# A minibinder meets the active-site face of thioredoxin

Let us begin with a tryptophan. Its broad indole ring sits right beside the active-site cysteines of our target, a bacterial thioredoxin. Facing it is an 89-residue minibinder, which we follow one mutation at a time. All the structures and binding outcomes here are computational estimates, and none has been measured.

Here is the target: MSDKIANLTNDTFKSTISSATPTLVDFWAPWCGPCKAIAPILEELATELDGKVKITKVNVDDNDAISAEYGIRAIPTMLLFKGGQLVEQFVGMQPKASLKEKLLAKI

And here is the starting binder: PEEVVFREPDVEVRRKGDEILIVFKKGVEVEKMKPDDNYITIFYKKNGERKIVRLNKRKDLGFPKMEAQGMAPDPNDPDILIILFRRLQ

Predicted starting complex, target first:
Amino acid sequence: MSDKIANLTNDTFKSTISSATPTLVDFWAPWCGPCKAIAPILEELATELDGKVKITKVNVDDNDAISAEYGIRAIPTMLLFKGGQLVEQFVGMQPKASLKEKLLAKI
Amino acid sequence: PEEVVFREPDVEVRRKGDEILIVFKKGVEVEKMKPDDNYITIFYKKNGERKIVRLNKRKDLGFPKMEAQGMAPDPNDPDILIILFRRLQ
Repeated sequence: MSDKIANLTNDTFKSTISSATPTLVDFWAPWCGPCKAIAPILEELATELDGKVKITKVNVDDNDAISAEYGIRAIPTMLLFKGGQLVEQFVGMQPKASLKEKLLAKI
Repeated sequence: PEEVVFREPDVEVRRKGDEILIVFKKGVEVEKMKPDDNYITIFYKKNGERKIVRLNKRKDLGFPKMEAQGMAPDPNDPDILIILFRRLQ
């Protein structure tokens, strides 16, 4: 388990996404095969984009209030925040190169 | 061709080849899913009320081993939520 990717909960979510550093939030569940397949991609990106984009995760089985607030009805889904504002949504599997390019375009 | 293998008021389960589609009717919010060796247990909310559906993998679904491929709204009806499973070897 990477220590570069923070697991957010109801208590830490709002403060984390309010950072000036853009924050990507990966909504996942342990039962979801493709969600687990994205994990190594996100670990690579956490290293490559260190200091530029903060990469985090929310387990929807444990944090349904966050999912409800942002209308998360599909997993995997990722949300990108800048200064507490949602600026981009990625639904479904994302190829690493495509995700990286889109993240860099938004920072 | 799809075959309905389980039906209740909030949930319909369809089988097509090696795939299982768990189709939730309008107004359902899936909160948690717990698959184990014999069952898939889904906790959901409808009209503010928490409910549970429990699917027997062998009896109801016909596949003892399967993996969820994700959850998403039906592209043709966004009020319908679908969890897709694929049979494992």

That tryptophan is target W31, and at the start binder residues M33, P35 and A68 lie against it. Binder strand 4 also meets the target's acidic D61 and D64, while strand 7 makes backbone hydrogen bonds with target G33 and I75 and reaches target R73. Each trial is compared with the best design so far, which we call the template.

## Strand 4 and the acidic patch

Trial 1 is E31T, on binder strand 4, and predicted affinity rises. The glutamate holds a negative charge close to target D64, whereas the neutral threonine rests against that aspartate. Relief of repulsion is the likely reason, even though binder E29 now comes near D64. T31 joins the template.

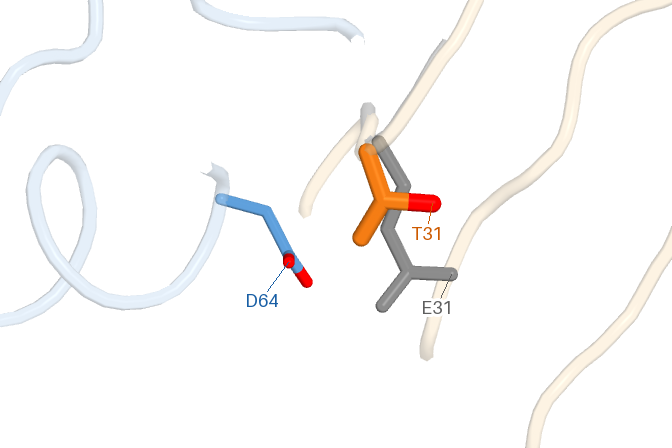
E31T beside target D64, with the old side chain in gray, the new one in orange and the target in blue. These views use one predicted model apiece and draw its polar contacts as dashes; only those that persist from model to model count as bonds in the text.

In trial 2, M33V, two residues along, scores below the template. Both side chains lie against target W31, and both designs have a backbone hydrogen bond with target D61. The contacts do not explain the drop, and we carry on with methionine.

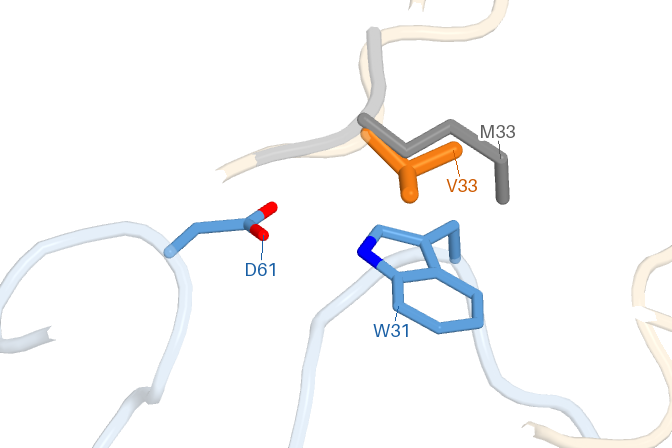
M33V with target W31 and D61.

With T31S in trial 3, predicted binding is reduced. Threonine sits snugly against target D64, but serine only grazes V60, D61 and D64. Since serine is also neutral, removing the charge seems to be only part of the story: threonine's methyl group probably adds useful contact.

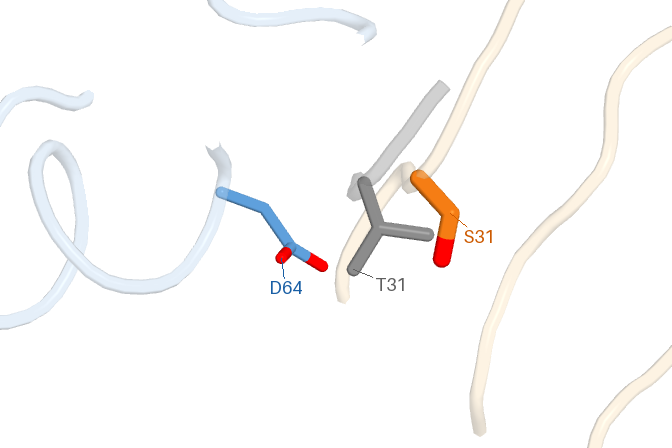
T31S next to target D64.

## Strands 7 and 8, from the tryptophan to the arginine

Trial 4 makes I83R on strand 8, and predicted affinity falls steeply. The isoleucine only brushes target W31, yet with arginine the complex cannot be modelled reliably, so we have no new contacts to read. Perhaps a long, charged side chain disturbs the binder's own packing here.

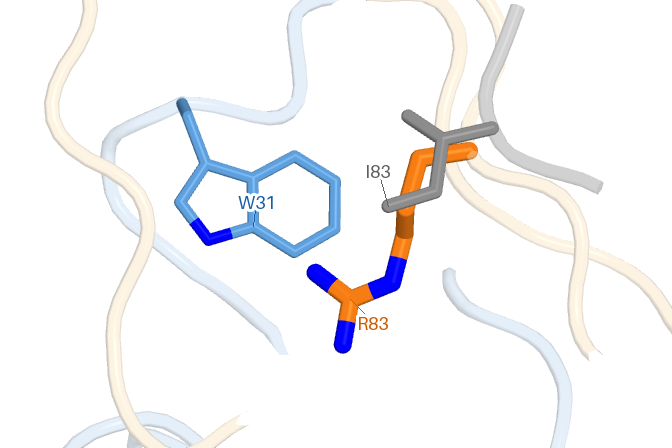
I83R with target W31.

Trial 5, A72P on strand 7, scores far below the template. Alanine has only a glancing contact with target R73 and A74, and the proline design finds no dependable placement on the target. Proline restricts the backbone and lacks an amide hydrogen, so it may distort the strand just where binder M71 pairs with target I75.

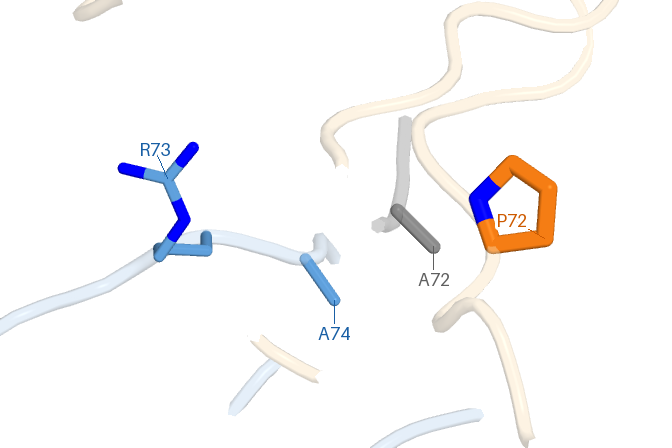
A72P with target R73 and A74.

In trial 6, A68G, on the same strand, is predicted to improve binding. Alanine leans on target W31 and makes a backbone-to-backbone hydrogen bond with target G33. Glycine keeps that bond and also bonds to the backbone of W31, while binder I83 settles against the tryptophan. Losing the methyl group plausibly lets the two backbones fit more closely. We carry G68 forward along with T31.

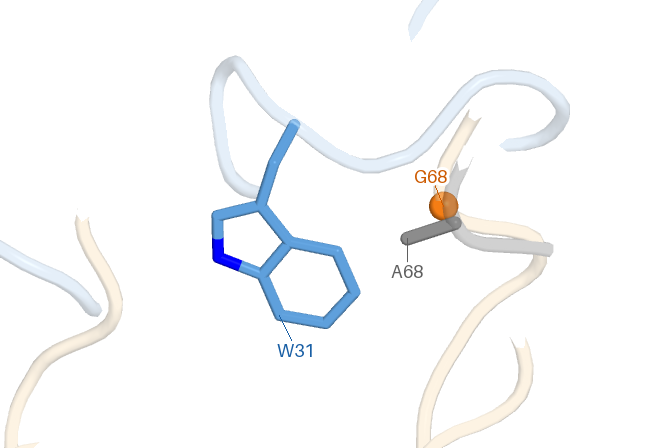
A68G beside target W31.

Trial 7 brings P73D, further along strand 7, and it is predicted to be harmful. Like proline, aspartate lies against target R73, and it adds a salt bridge there. Binder M71 also gains contact with target W31 and I75. So why the loss? Proline's rigidity may be worth more than a charge pair that has to compete with water.

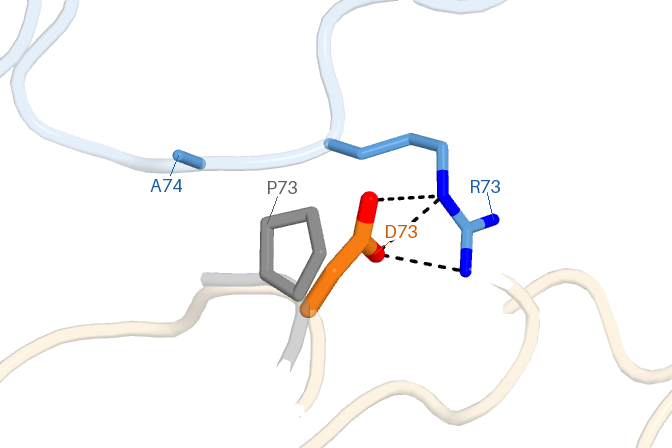
P73D with target R73 and A74.

For trial 8 we have M71F, also on strand 7, and predicted affinity falls. The backbone pairing with target I75 survives, and the new ring spreads across target W31, R73, A74 and I75. Meanwhile, binder T31 loses its contact with target D64. The bulky ring may shift the binder, gaining contact in one place at the expense of another.

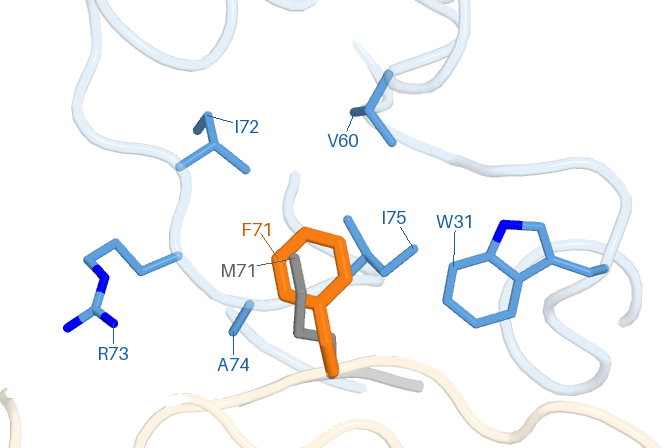
M71F among target W31, V60, I72, R73, A74 and I75.

## Strand 4 beside the tryptophan

Trial 9 applies M33V to the template that now carries G68, and predicted binding is improved. Valine preserves the contact with target W31 and the backbone hydrogen bond with D61, so the contacts offer no explanation. But recall that this mutation loses in trial 2, and the templates differ only by A68G. Binder positions 33 and 68 both meet W31, so glycine may adjust the fit in a way that suits the shorter, branched valine. V33 enters the template.

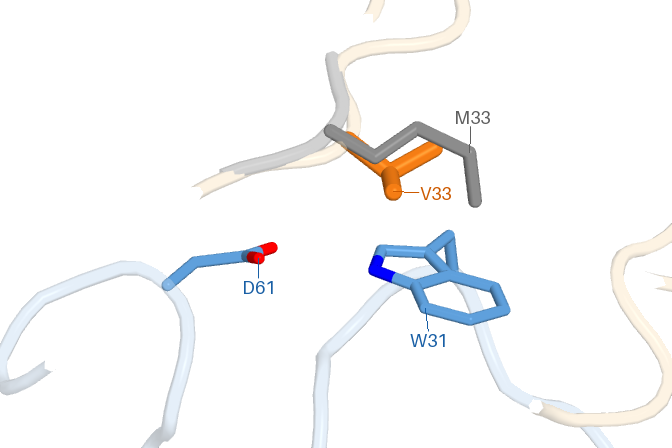
M33V with target W31 and D61.

## Around target R73 and G33

Trial 10, A72T on strand 7, leaves predicted binding essentially unchanged. Threonine, like alanine, merely skims target R73 and A74, and binder M71 picks up a contact with R73 to no clear benefit. This tolerance fits the idea that proline's trouble here lies in the backbone. The template keeps alanine.

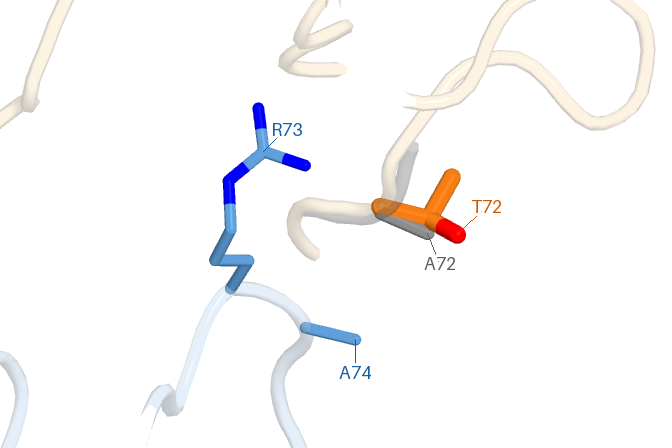
A72T with target R73 and A74.

In trial 11, L81Y on strand 8 is predicted to impair binding severely. Tyrosine retains leucine's contact with target R73 and adds a hydrogen bond to that residue's backbone. Binder M71 gains contact with target W31 and I75, and binder A72 with target A74, but binder T31 comes away from D64. As with M71F, a larger ring may be pushing the binder out of its preferred position.

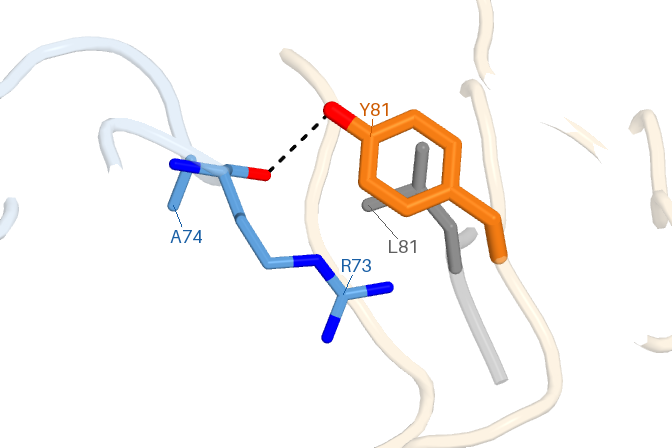
L81Y beside target R73 and A74.

Trial 12 is E67M on strand 7, and it is predicted to be harmless, though no improvement. Either side chain rests on target G33, which suggests that the charge matters little here. E67 stays.

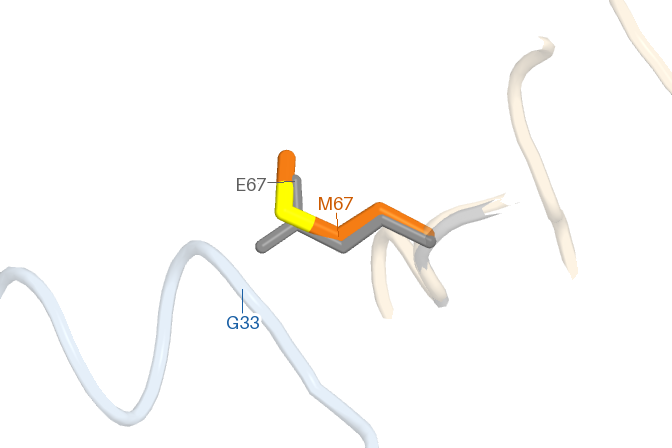
E67M next to target G33.

With I80M, in the loop before strand 8, trial 13 scores about level with the template. Both hydrophobic side chains scarcely reach target R73, so there is probably little interface to gain or lose. We keep isoleucine.

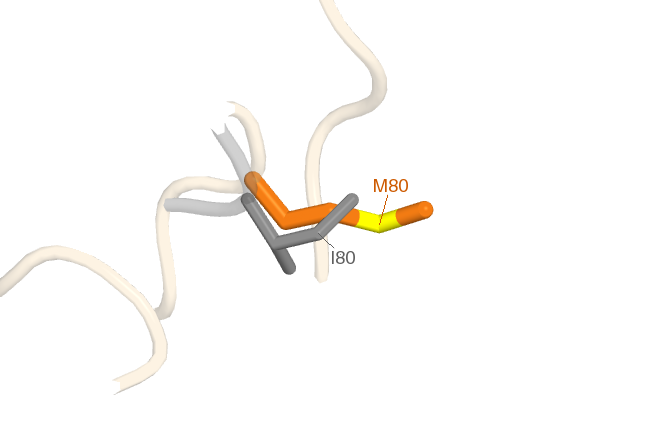
I80M, with no target residue close enough to be drawn.

## Strand 4 along target D61

Trial 14 makes K32Y, and predicted binding is sharply reduced. Lysine and tyrosine both lie against target D61, so the contacts alone do not account for this. A flexible, positive side chain may simply suit this acidic patch better than a bulky, neutral ring.

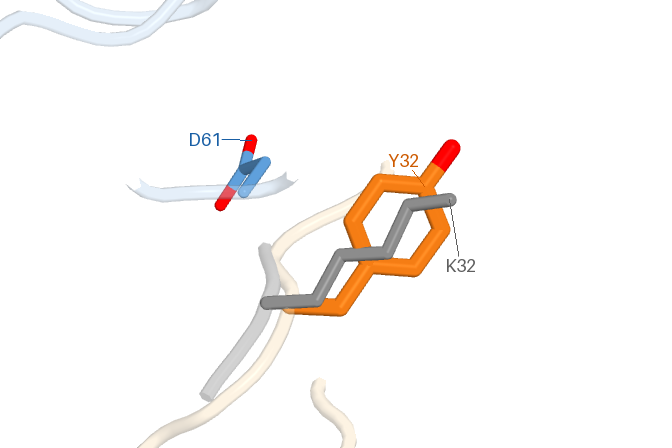
K32Y beside target D61.

In trial 15, V33R scores below the template. Arginine keeps valine's contacts and adds a salt bridge with target D61 and a backbone hydrogen bond with W31. Binder M71 also gains contact with target R73, A74 and I75. Possibly these additions fail to repay the cost of confining a long, charged side chain beside the indole.

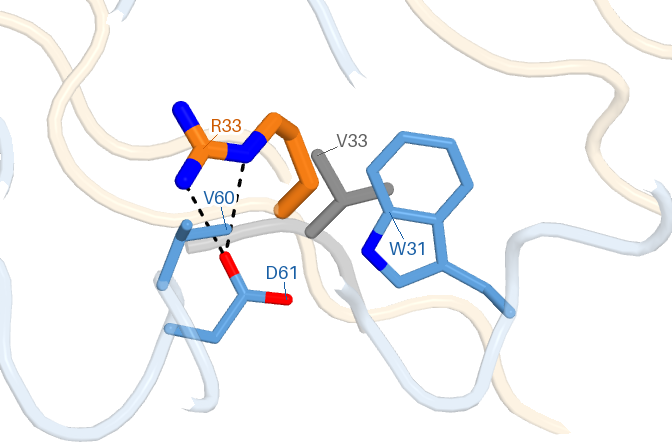
V33R with target W31, V60 and D61.

Trial 16 is V33Q, and predicted affinity falls a long way. Glutamine still meets target W31 and retains the backbone hydrogen bond with D61, but binder L81 loses its contact with target R73. Taken with the arginine result, this suggests that a nonpolar side chain suits position 33, and that changes here can be felt across the interface.

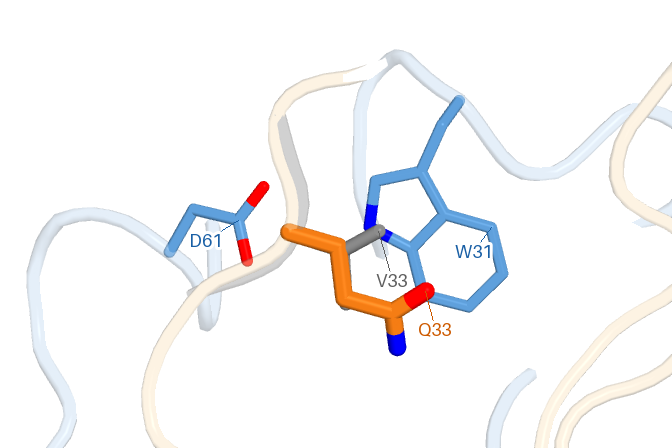
V33Q with target W31 and D61.

## The interface as a whole

The best design overall comes from trial 9 and carries E31T, M33V and A68G. It scores far above the starting binder, and its interface is predicted with confidence.

Here is its sequence: PEEVVFREPDVEVRRKGDEILIVFKKGVEVTKVKPDDNYITIFYKKNGERKIVRLNKRKDLGFPKMEGQGMAPDPNDPDILIILFRRLQ

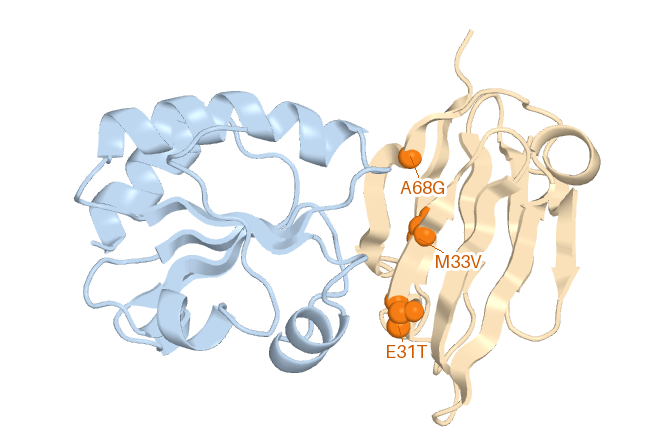
The whole final complex, with the target in pale blue, the binder in pale orange and the side chains that differ from the start as orange spheres.

So what does this thioredoxin want from a binder? Around target W31, the predictions favor a close, nonpolar fit: glycine at binder position 68 for backbone pairing and, once that glycine is present, valine at 33, with P35 and I83 alongside. Facing target D61 and D64, they favor threonine at binder position 31 over glutamate or serine, and lysine at 32 over tyrosine. Along target R73 to I75, they favor keeping the binder's flexible M71, rigid P73 and aliphatic L81. Binder positions 67 and 80 accept methionine, and 72 accepts threonine, without gain.

The predictions argue against aromatic rings at binder positions 32, 71 and 81, long polar side chains at 33, proline at 72, aspartate at 73 and arginine at 83. Here they favor compact side chains and well-matched backbones over the extra contacts that a larger ring or a new salt bridge supplies.